Substitutions in a nanobody modelled against a bacterial plasmid stabilization system protein

The starting design was a 124-residue nanobody (VHH) that could not be placed with confidence anywhere on its target, a bacterial plasmid stabilization system protein. All structures and all effects on binding described here were computed, not measured.

Target sequence: MKSIIIHEDAEAELWHAVDFYEDKVPGLGLDFEKSIRIALSSVQEAPKRWPKSKNGARRLLLDRFPFAIFYIEYTDFIWVIAFAHTSRKPFYWKKRIF

Starting nanobody: QVKLEESGGGLVQAGGSLRLSCAASERRFILRAVAWFRQAPGAEREFVAVINGLDDSTYYADSVKGRFTISRDNAKVTVYLQMNNLKREDTAVYFCAVLRKGSESYSEDAIEYWGQGTQVTVSS

Modelled complex:
């Protein structure tokens, strides 16, 4: 399985979202983290399973949270470019493509 | 900066057990690979065990296989090293370490953050 490398701005998005959910309901931030870990493990197991967008990044939509994971499969690793709230402007992460 | 706090070290008789803990100061830790290294007096620091942050896959040095178990509690952001059937040669300072993102190596060069270390002494 290929290693996952997370863009620093995507990592910041992740932890901002965790803090947001935890502030709303104790334990909800932990639920969000768990959903992300499961999703990333699924991407690592089957990186071609989710559809590509117009710019070549693949999009995995979470079940329980209004967030999508955007990633690109490279030869040696998987590049995670965003943990994006579904209300965010499309392709705001375009400059993060490696 | 990630800060790593080791605990659980101490003095134990040969054949005994200890459990080391490595608690991270930040939740960012939950997705990282975490390793234990050890350094005996006058020796080089050597790899002991590693657990992957995504799938909890593990790998052990041959010298500790079957005696040591690495595990993680993501809710507590803590990694454990259960050390059973301890031997005098297990006496060392044990370091918790976070691997660089995307690392495929378990050498010291692959480590981004080190803990301060906790002493384990196995007496006869």
């Amino acid at each position: 399985m290929k290693s996952i490398i997370i863009h620093e701005d995507a990592e910041a998005e992740l932890w901002h979202a965790v803090d947001f959910y935890e502030d709303k309901v104790p334990g909800l931030g932990l639920d969000f983290e768990k959903s992300i870990r499961i999703a990333l493990s699924s991407v690592q197991e089957a990186p071609k399973r989710w559809p590509k967008s117009k710019n070549g990044a693949r999009r995995l939509l979470l079940d329980r949270f209004p967030f999508a994971i955007f990633y690109i499969e490279y030869t040696d690793f998987i590049w995670v470019i965003a943990f994006a709230h579904t209300s965010r402007k499309p392709f705001y992460w375009k400059k993060r493509i490696f | 900066q990630v800060k790593l706090e080791e605990s659980g070290g101490g003095l134990v008789q040969a054949g005994g057990s200890l459990r080391l803990s490595c608690a991270a100061s930040e939740r960012r830790f939950i997705l990282r690979a975490v390793a234990w290294f050890r350094q005996a007096p006058g020796a080089e620091r050597e790899f002991v065990a590693v657990i992957n942050g995504l799938d909890d896959s593990t790998y052990y040095a041959d010298s500790v296989k079957g005696r040591f178990t690495i595990s993680r509690d993501n809710a507590k952001v803590t990694v454990y090293l259960q050390m059973n059937n301890l031997k005098r040669e297990d006496t060392a300072v044990y370091f918790c370490a976070v691997l660089r993102k995307g690392s495929e190596s378990y050498s010291e060069d692959a480590i981004e953050y080190w803990g301060q270390g906790t002493q384990v002494t196995v007496s006869s």

Residues are numbered sequentially along each chain, not by an antibody scheme. Each mutant was made from and compared with the template, meaning the best design up to that point.

1. The first mutant carried p.Leu54Ile in CDR2, where the leucine had no assignable target partner. Predicted binding was essentially unchanged, and the starting design remained the template. The pose stayed uncertain, so moving a side-chain branch was evidently not enough to settle it.

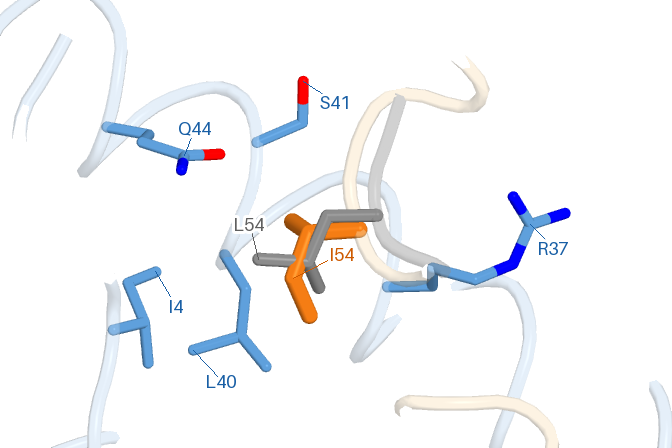
Binder p.Leu54Ile with target Ile4, Arg37, Leu40, Ser41 and Gln44, showing the old side chain in gray, the new one in orange and target residues in blue. These views use one predicted model apiece and draw its polar contacts as dashes; the discussion ignores those that don't recur across predictions.

2. Next, p.Asn52Gln in CDR2 was combined with p.Gly102Asn and p.Glu112Asp in CDR3, all at positions without defined contacts. The mutant underperformed in silico. It too lacked a reliable pose, and the loss could not be traced to any one substitution.

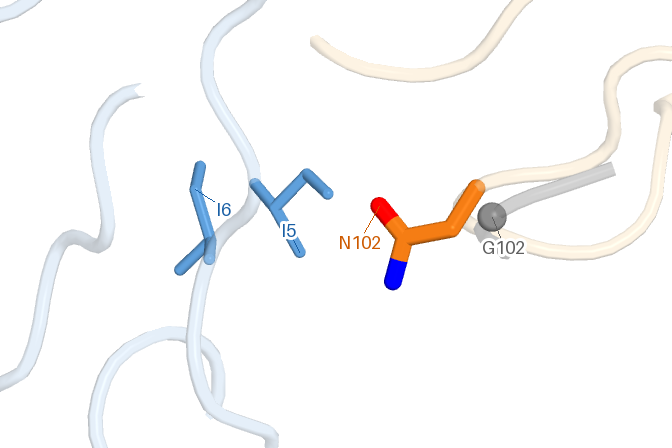
Binder p.Gly102Asn with target Ile5 and Ile6, the template superposed on the mutant's pose.

3. Two tyrosines came in through p.Leu54Tyr in CDR2 and p.Glu104Tyr in CDR3, replacing residues whose partners were unknown. Predicted binding was reduced. Tyrosine is common in antibody interfaces, but no dependable interface emerged here to show what either ring did.

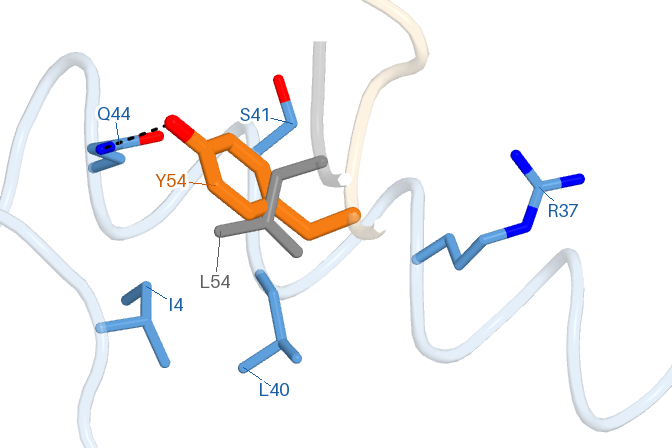
Binder p.Leu54Tyr with target Ile4, Arg37, Leu40, Ser41 and Gln44.

4. With p.Leu54Glu, a carboxylate took the place of the still unplaced CDR2 leucine. This mutant came out behind in the prediction. The position may prefer a hydrophobic side chain, although there was no trustworthy pose to support that reading.

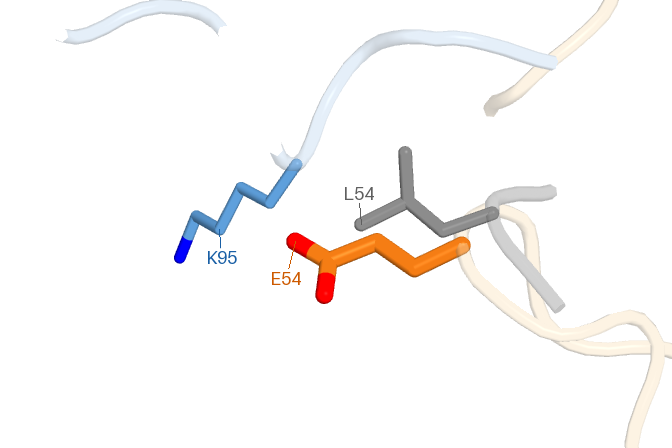
Binder p.Leu54Glu with target Lys95, the template superposed on the mutant's pose.

5. The adjacent substitutions p.Gly53Trp and p.Leu54Met put a bulky ring and a flexible chain into CDR2, which had no established contacts. The pair underperformed in silico. Placement remained unresolved. Losing the glycine might have restricted the loop, but its effect could not be separated from that of the methionine.

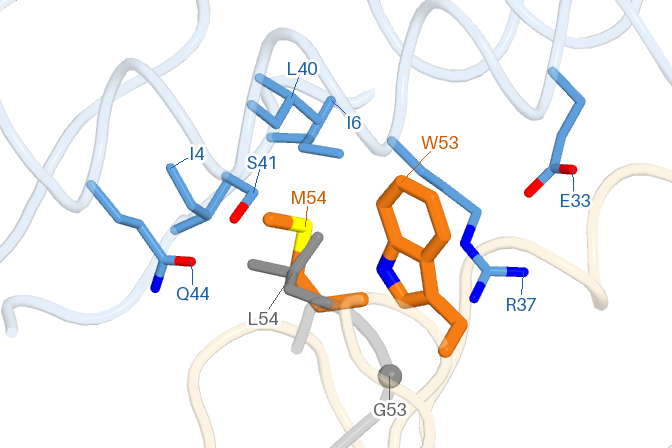
Binder p.Gly53Trp and p.Leu54Met with target residues including Ile4, Glu33, Arg37 and Leu40.

6. This mutant joined p.Arg28Ile in CDR1 to p.Leu54Asp and p.Asp56Glu in CDR2, again with no known partners for the old residues. Predicted binding fell, and no firm pose appeared to explain why. The result agreed with mutant 4 in disfavoring an acid at position 54, without isolating that effect.

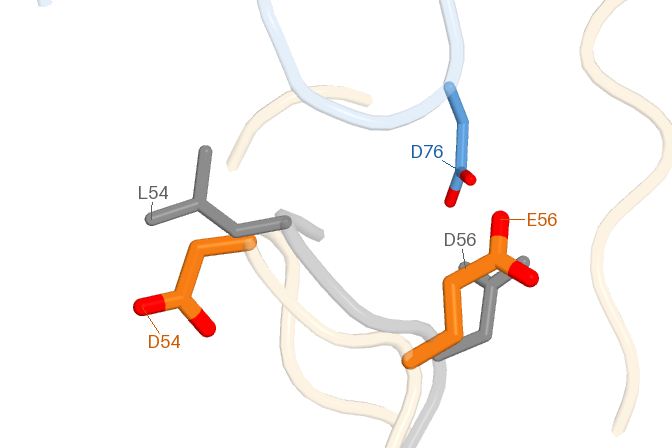
Binder p.Leu54Asp and p.Asp56Glu with target Asp76, the template superposed on the mutant's pose.

7. In CDR3, p.Lys101Gln exchanged a lysine with no defined contact for a neutral amide. The mutant came out ahead in the prediction and became the template. The nanobody now had a credible pose, in which Gln101 hydrogen-bonded to the backbone of target Ile6, a strand residue. An amide can both donate and accept hydrogen bonds, which suits exposed strand backbone and probably helped to anchor the loop.

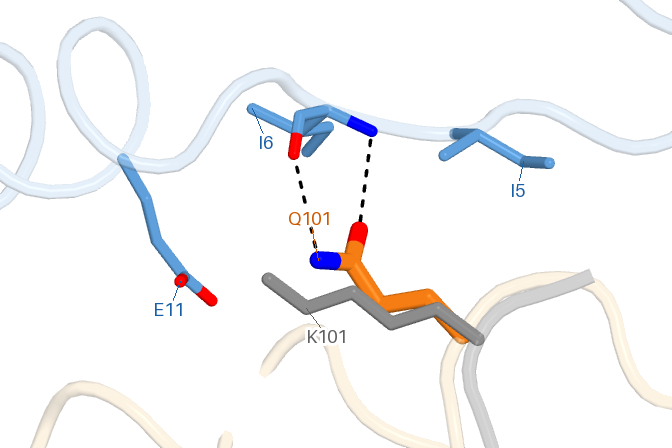
Binder p.Lys101Gln with target Ile5, Ile6 and Glu11.

8. Two CDR1 arginines were replaced in p.Arg28Ile and p.Arg32Leu. Arg28 had rested against target Trp15, while Arg32 had only grazed target Glu11. Predicted binding was greatly reduced, and the pose became uncertain again. Arginine's flat, charged head suits both aromatic rings and acidic surroundings, so aliphatic replacements plausibly matched this helix poorly, though either could have been responsible.

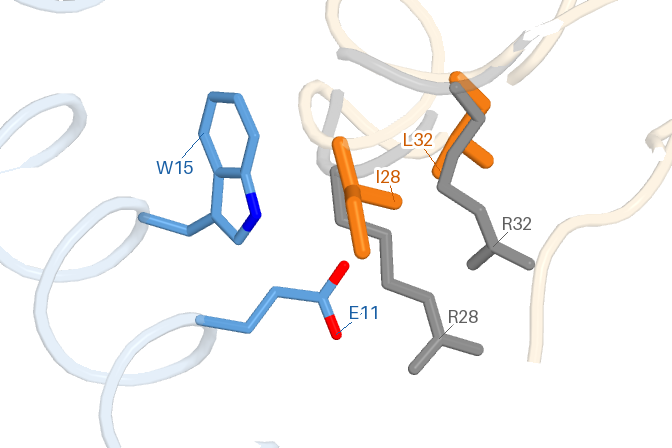
Binder p.Arg28Ile and p.Arg32Leu with target Glu11 and Trp15, the mutant superposed on the template's pose.

9. The substitution p.Ile30Val removed one carbon from a CDR1 side chain lying against target Trp15 and Glu33. It outperformed the template in silico and was carried forward. Val30 kept both partners, while neighboring binder Leu31 lost its contact with target Leu14. The smaller residue may have fitted more easily, but the contacts alone did not explain the gain.

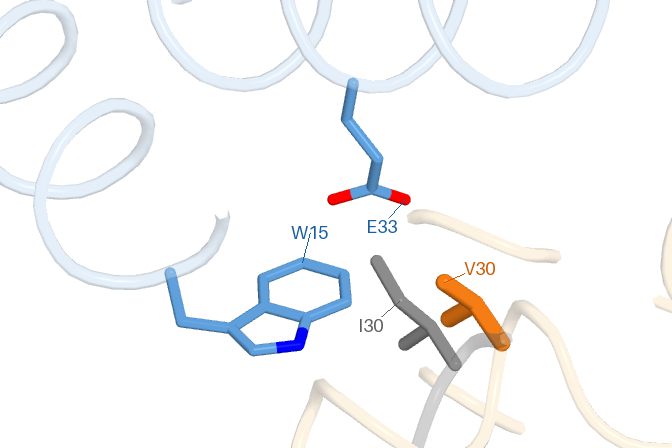
Binder p.Ile30Val with target Trp15 and Glu33.

10. Three interface residues changed together in p.Arg27Lys, p.Leu31Ser and p.Gln101Asn. In CDR1, Arg27 had contacted target Trp15 and formed a salt bridge with Glu33, and Leu31 had touched target Trp15 and Arg37. In CDR3, Gln101 had leaned on target Ile5 while bonding to the Ile6 backbone. The mutant came out far behind in the prediction and could no longer be placed reliably. Every new side chain was smaller, so several interactions may have slipped out of reach at once.

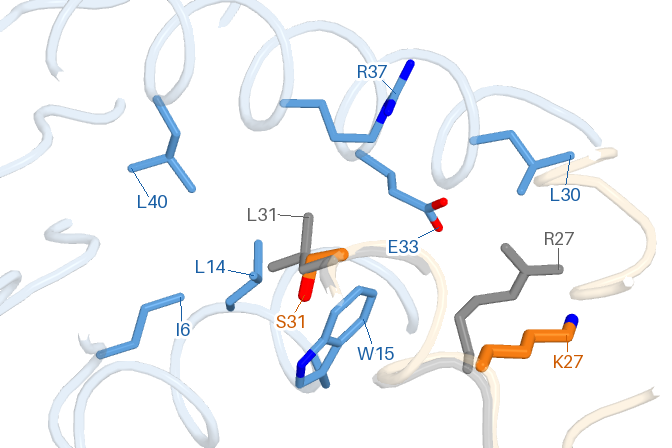
Binder p.Arg27Lys and p.Leu31Ser with target residues including Trp15, Glu33 and Arg37, the mutant superposed on the template's pose.

11. Here p.Arg27Lys was paired with p.Leu31Phe, altering the arginine that met target Trp15 and Glu33 and the leucine that met target Trp15 and Arg37. Predicted binding was reduced. Lys27 stayed against Trp15 and made a backbone hydrogen bond with it, but its salt bridge went to target Asp19 instead of Glu33. Phe31 contacted target Leu14, Glu33, Ile36 and Arg37, leaving Trp15. The new interactions apparently did not repay those given up.

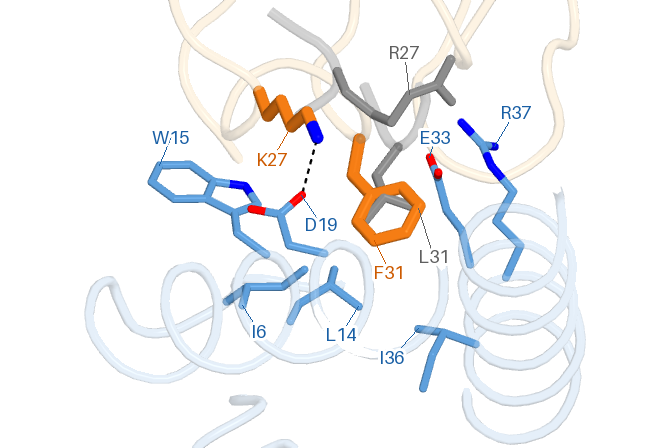
Binder p.Arg27Lys and p.Leu31Phe with target residues including Leu14, Trp15, Asp19, Glu33 and Arg37.

12. In CDR2, p.Leu54Ile came with p.Asp55Ser. Leu54 had sat against target Ile4 and Leu40, with a backbone hydrogen bond to Arg37, and Asp55 had just brushed target Ser41. Predicted binding improved, making this the template. Ile54 retained the leucine's interactions and added Ser41, while Ser55 lightly touched target Ser41 and Gln44. Isoleucine may have filled the space between strand and helix better, or shedding a charge may have helped. Its neutral result in mutant 1 came on a template with no settled pose and could not decide the matter.

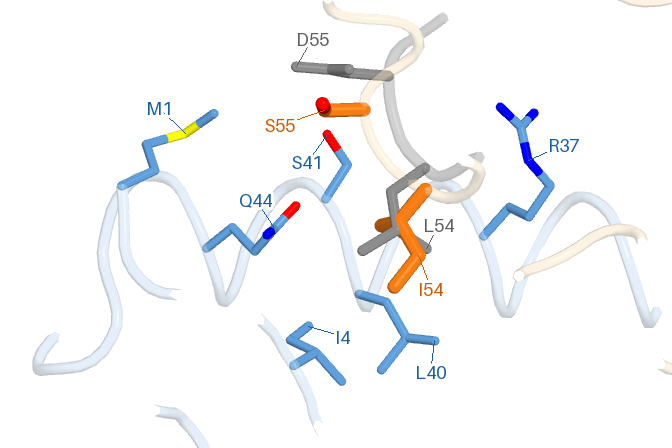
Binder p.Leu54Ile and p.Asp55Ser with target residues including Ile4, Leu40, Ser41 and Gln44.

13. With p.Ile54Thr, the residue covering target Ile4, Leu40 and Ser41 stayed beta-branched but became smaller and polar. The mutant underperformed in silico. Thr54 kept Leu40 and hydrogen-bonded to target Gln44, but lost Ile4, Ser41 and the backbone bond to Arg37. Elsewhere, binder Leu31 gained target Leu40 and binder Val30 lost target Trp15. The new hydrogen bond seemed a poor exchange for hydrophobic coverage.

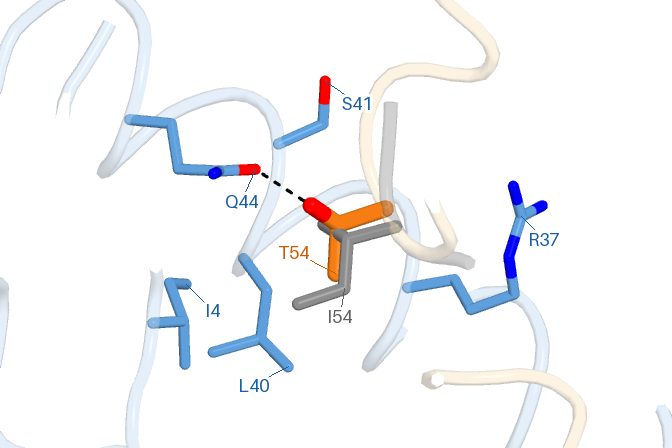
Binder p.Ile54Thr with target Ile4, Arg37, Leu40, Ser41 and Gln44.

14. The substitution p.Gly53Leu added a side chain where the CDR2 backbone had hydrogen-bonded to target Arg37. Predicted binding dropped sharply. Leu53 made only a glancing contact with Arg37, and the salt bridge from binder Asp56 to that arginine disappeared, although binder Leu31 picked up target Ile6 and Leu14. Glycine probably provided the room or backbone geometry that let the loop engage the arginine.

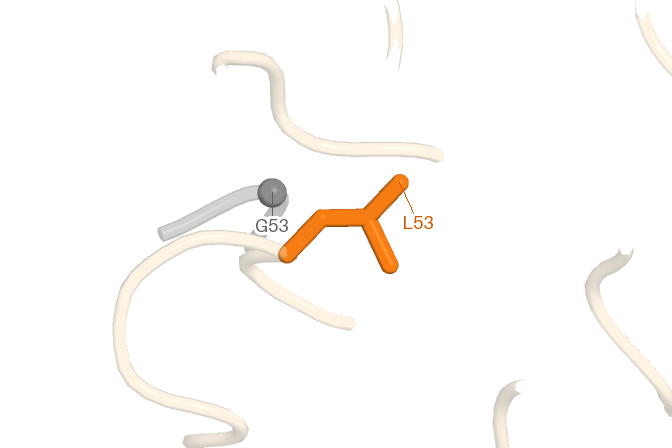
Binder p.Gly53Leu, with no target residue near enough to be drawn.

15. In CDR1, p.Val30Leu lengthened the residue lying against target Trp15 and Glu33. This mutant came out behind in the prediction. The new leucine kept Glu33 and made a backbone hydrogen bond to target Arg37, but lost Trp15. Binder Gly102 also gained a backbone bond to target Ser3. Since valine had now outperformed both isoleucine and leucine in silico, the site appeared to favor a compact side chain.

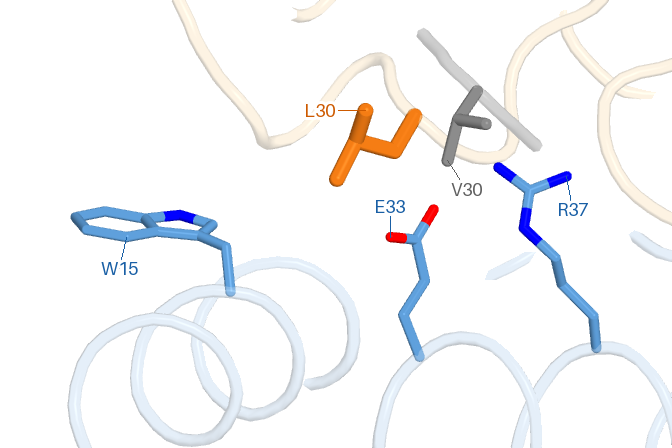
Binder p.Val30Leu with target Trp15, Glu33 and Arg37.

16. An aromatic ring replaced the CDR1 arginine resting on target Trp15 in p.Arg28Phe. Predicted binding was reduced. Phe28 only skimmed target Glu11 and Trp15. Arginine's reach and flexibility, perhaps with a cation–π contribution, likely served the tryptophan better than a rigid phenyl group did.

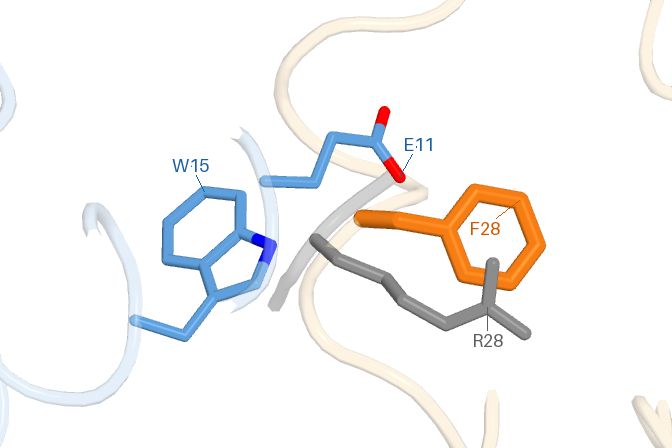
Binder p.Arg28Phe with target Glu11 and Trp15.

17. This mutant combined p.Arg28Pro, p.Leu31Tyr and p.Ile54Arg. Arg28 had contacted target Trp15, Leu31 target Trp15 and Arg37, and Ile54 the target patch around Ile4 and Leu40. It underperformed badly in silico, leaving no reliable pose. Proline could have distorted CDR1, tyrosine could have crowded the interface, and arginine would have brought positive charge to a hydrophobic patch near target Arg37. These possibilities could not be separated.

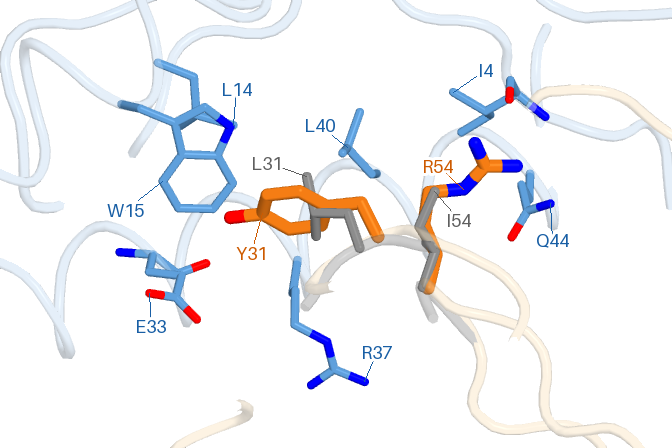
Binder p.Leu31Tyr and p.Ile54Arg with target residues including Ile4, Trp15, Arg37 and Leu40, the mutant superposed on the template's pose.

18. The CDR1 substitution p.Phe29Leu was made alongside p.Glu104Thr and p.Ile111Val in CDR3. Phe29 and Ile111 had no persistent target contact, and Glu104 had marginally touched target Asp76. The mutant came out ahead in the prediction and became the template. None of the new residues held a steady contact, so the interface offered no direct explanation. Relief of repulsion near Asp76 and a change in loop shape were both possible.

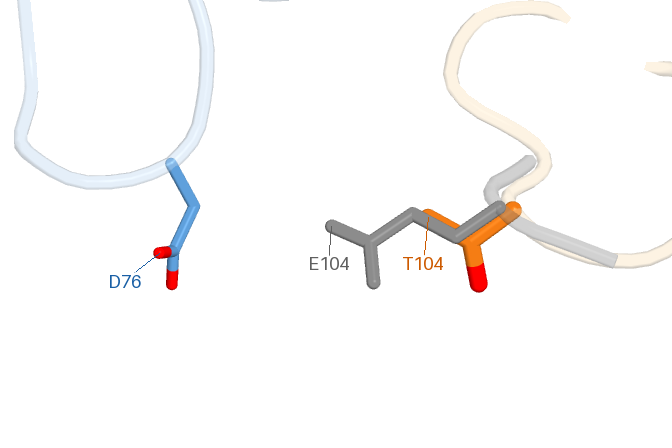
Binder p.Glu104Thr with target Asp76.

19. On this template, p.Leu31Phe alone replaced the CDR1 leucine touching target Trp15 and Arg37. Predicted binding was about the same, and the leucine stayed. Phe31 kept both partners and also reached target Leu14, Glu33, Ile36 and Leu40, so broader contact brought no computed advantage. The result pointed to p.Arg27Lys as the likelier liability in mutant 11, although the templates differed.

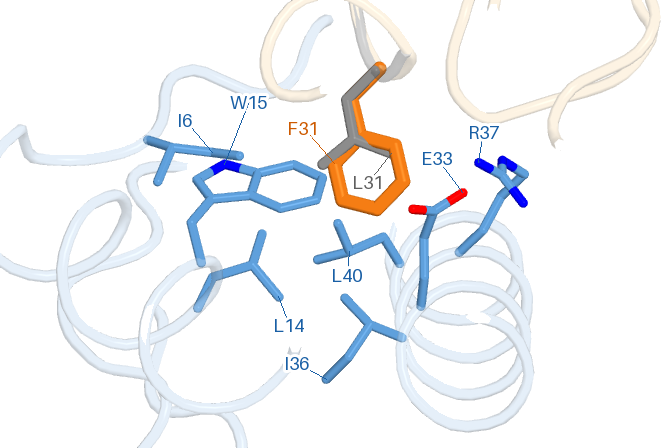
Binder p.Leu31Phe with target residues including Leu14, Trp15, Glu33, Ile36, Arg37 and Leu40.

The best design overall was mutant 18, which came out far ahead of the start in the prediction and had a confidently modelled interface. It carried p.Phe29Leu, p.Ile30Val, p.Leu54Ile, p.Asp55Ser, p.Lys101Gln, p.Glu104Thr and p.Ile111Val.

Final nanobody: QVKLEESGGGLVQAGGSLRLSCAASERRLVLRAVAWFRQAPGAEREFVAVINGISDSTYYADSVKGRFTISRDNAKVTVYLQMNNLKREDTAVYFCAVLRQGSTSYSEDAVEYWGQGTQVTVSS

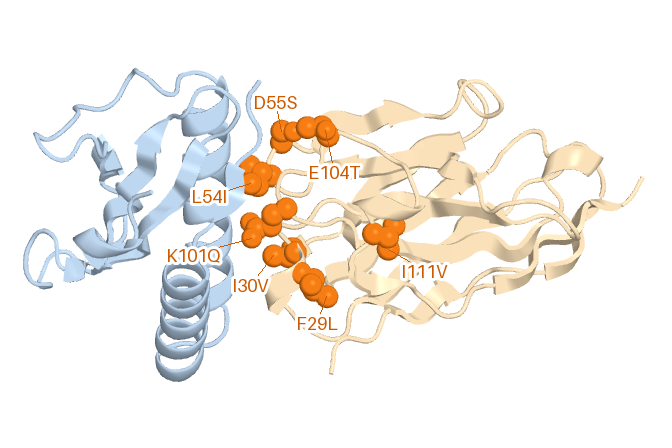
The final complex, with the target in pale blue, the binder in pale orange and side chains that differ from the start as orange spheres.

The predictions favored a binder that covered the target's helical surface around Trp15, Glu33 and Arg37 with CDR1. Arginine suited binder position 27, where it contacted target Trp15 and Leu30 and formed a salt bridge with Glu33, and also position 28, against Trp15. Binder position 30 did best with a compact valine, while 31 accepted either leucine or phenylalanine.

In CDR2, the predictions favored glycine at 53 and an aliphatic residue at 54 to cover target Ile4, Leu40 and Ser41, the best combination having Ile54 beside Ser55. In CDR3, they favored glutamine at 101, lying on target Ile5 and bonding to the Ile6 backbone. Framework Arg72 remained close to target Arg37, a like-charge pairing whose effect was not tested.

On this computed evidence, the changes to avoid were bulk at binder position 53, polar or charged side chains at 54, larger residues at 30 and replacement of Arg28 or, probably, Arg27. Mutants that gained contacts elsewhere while loosening their hold on target Trp15 or Arg37 repeatedly underperformed in silico.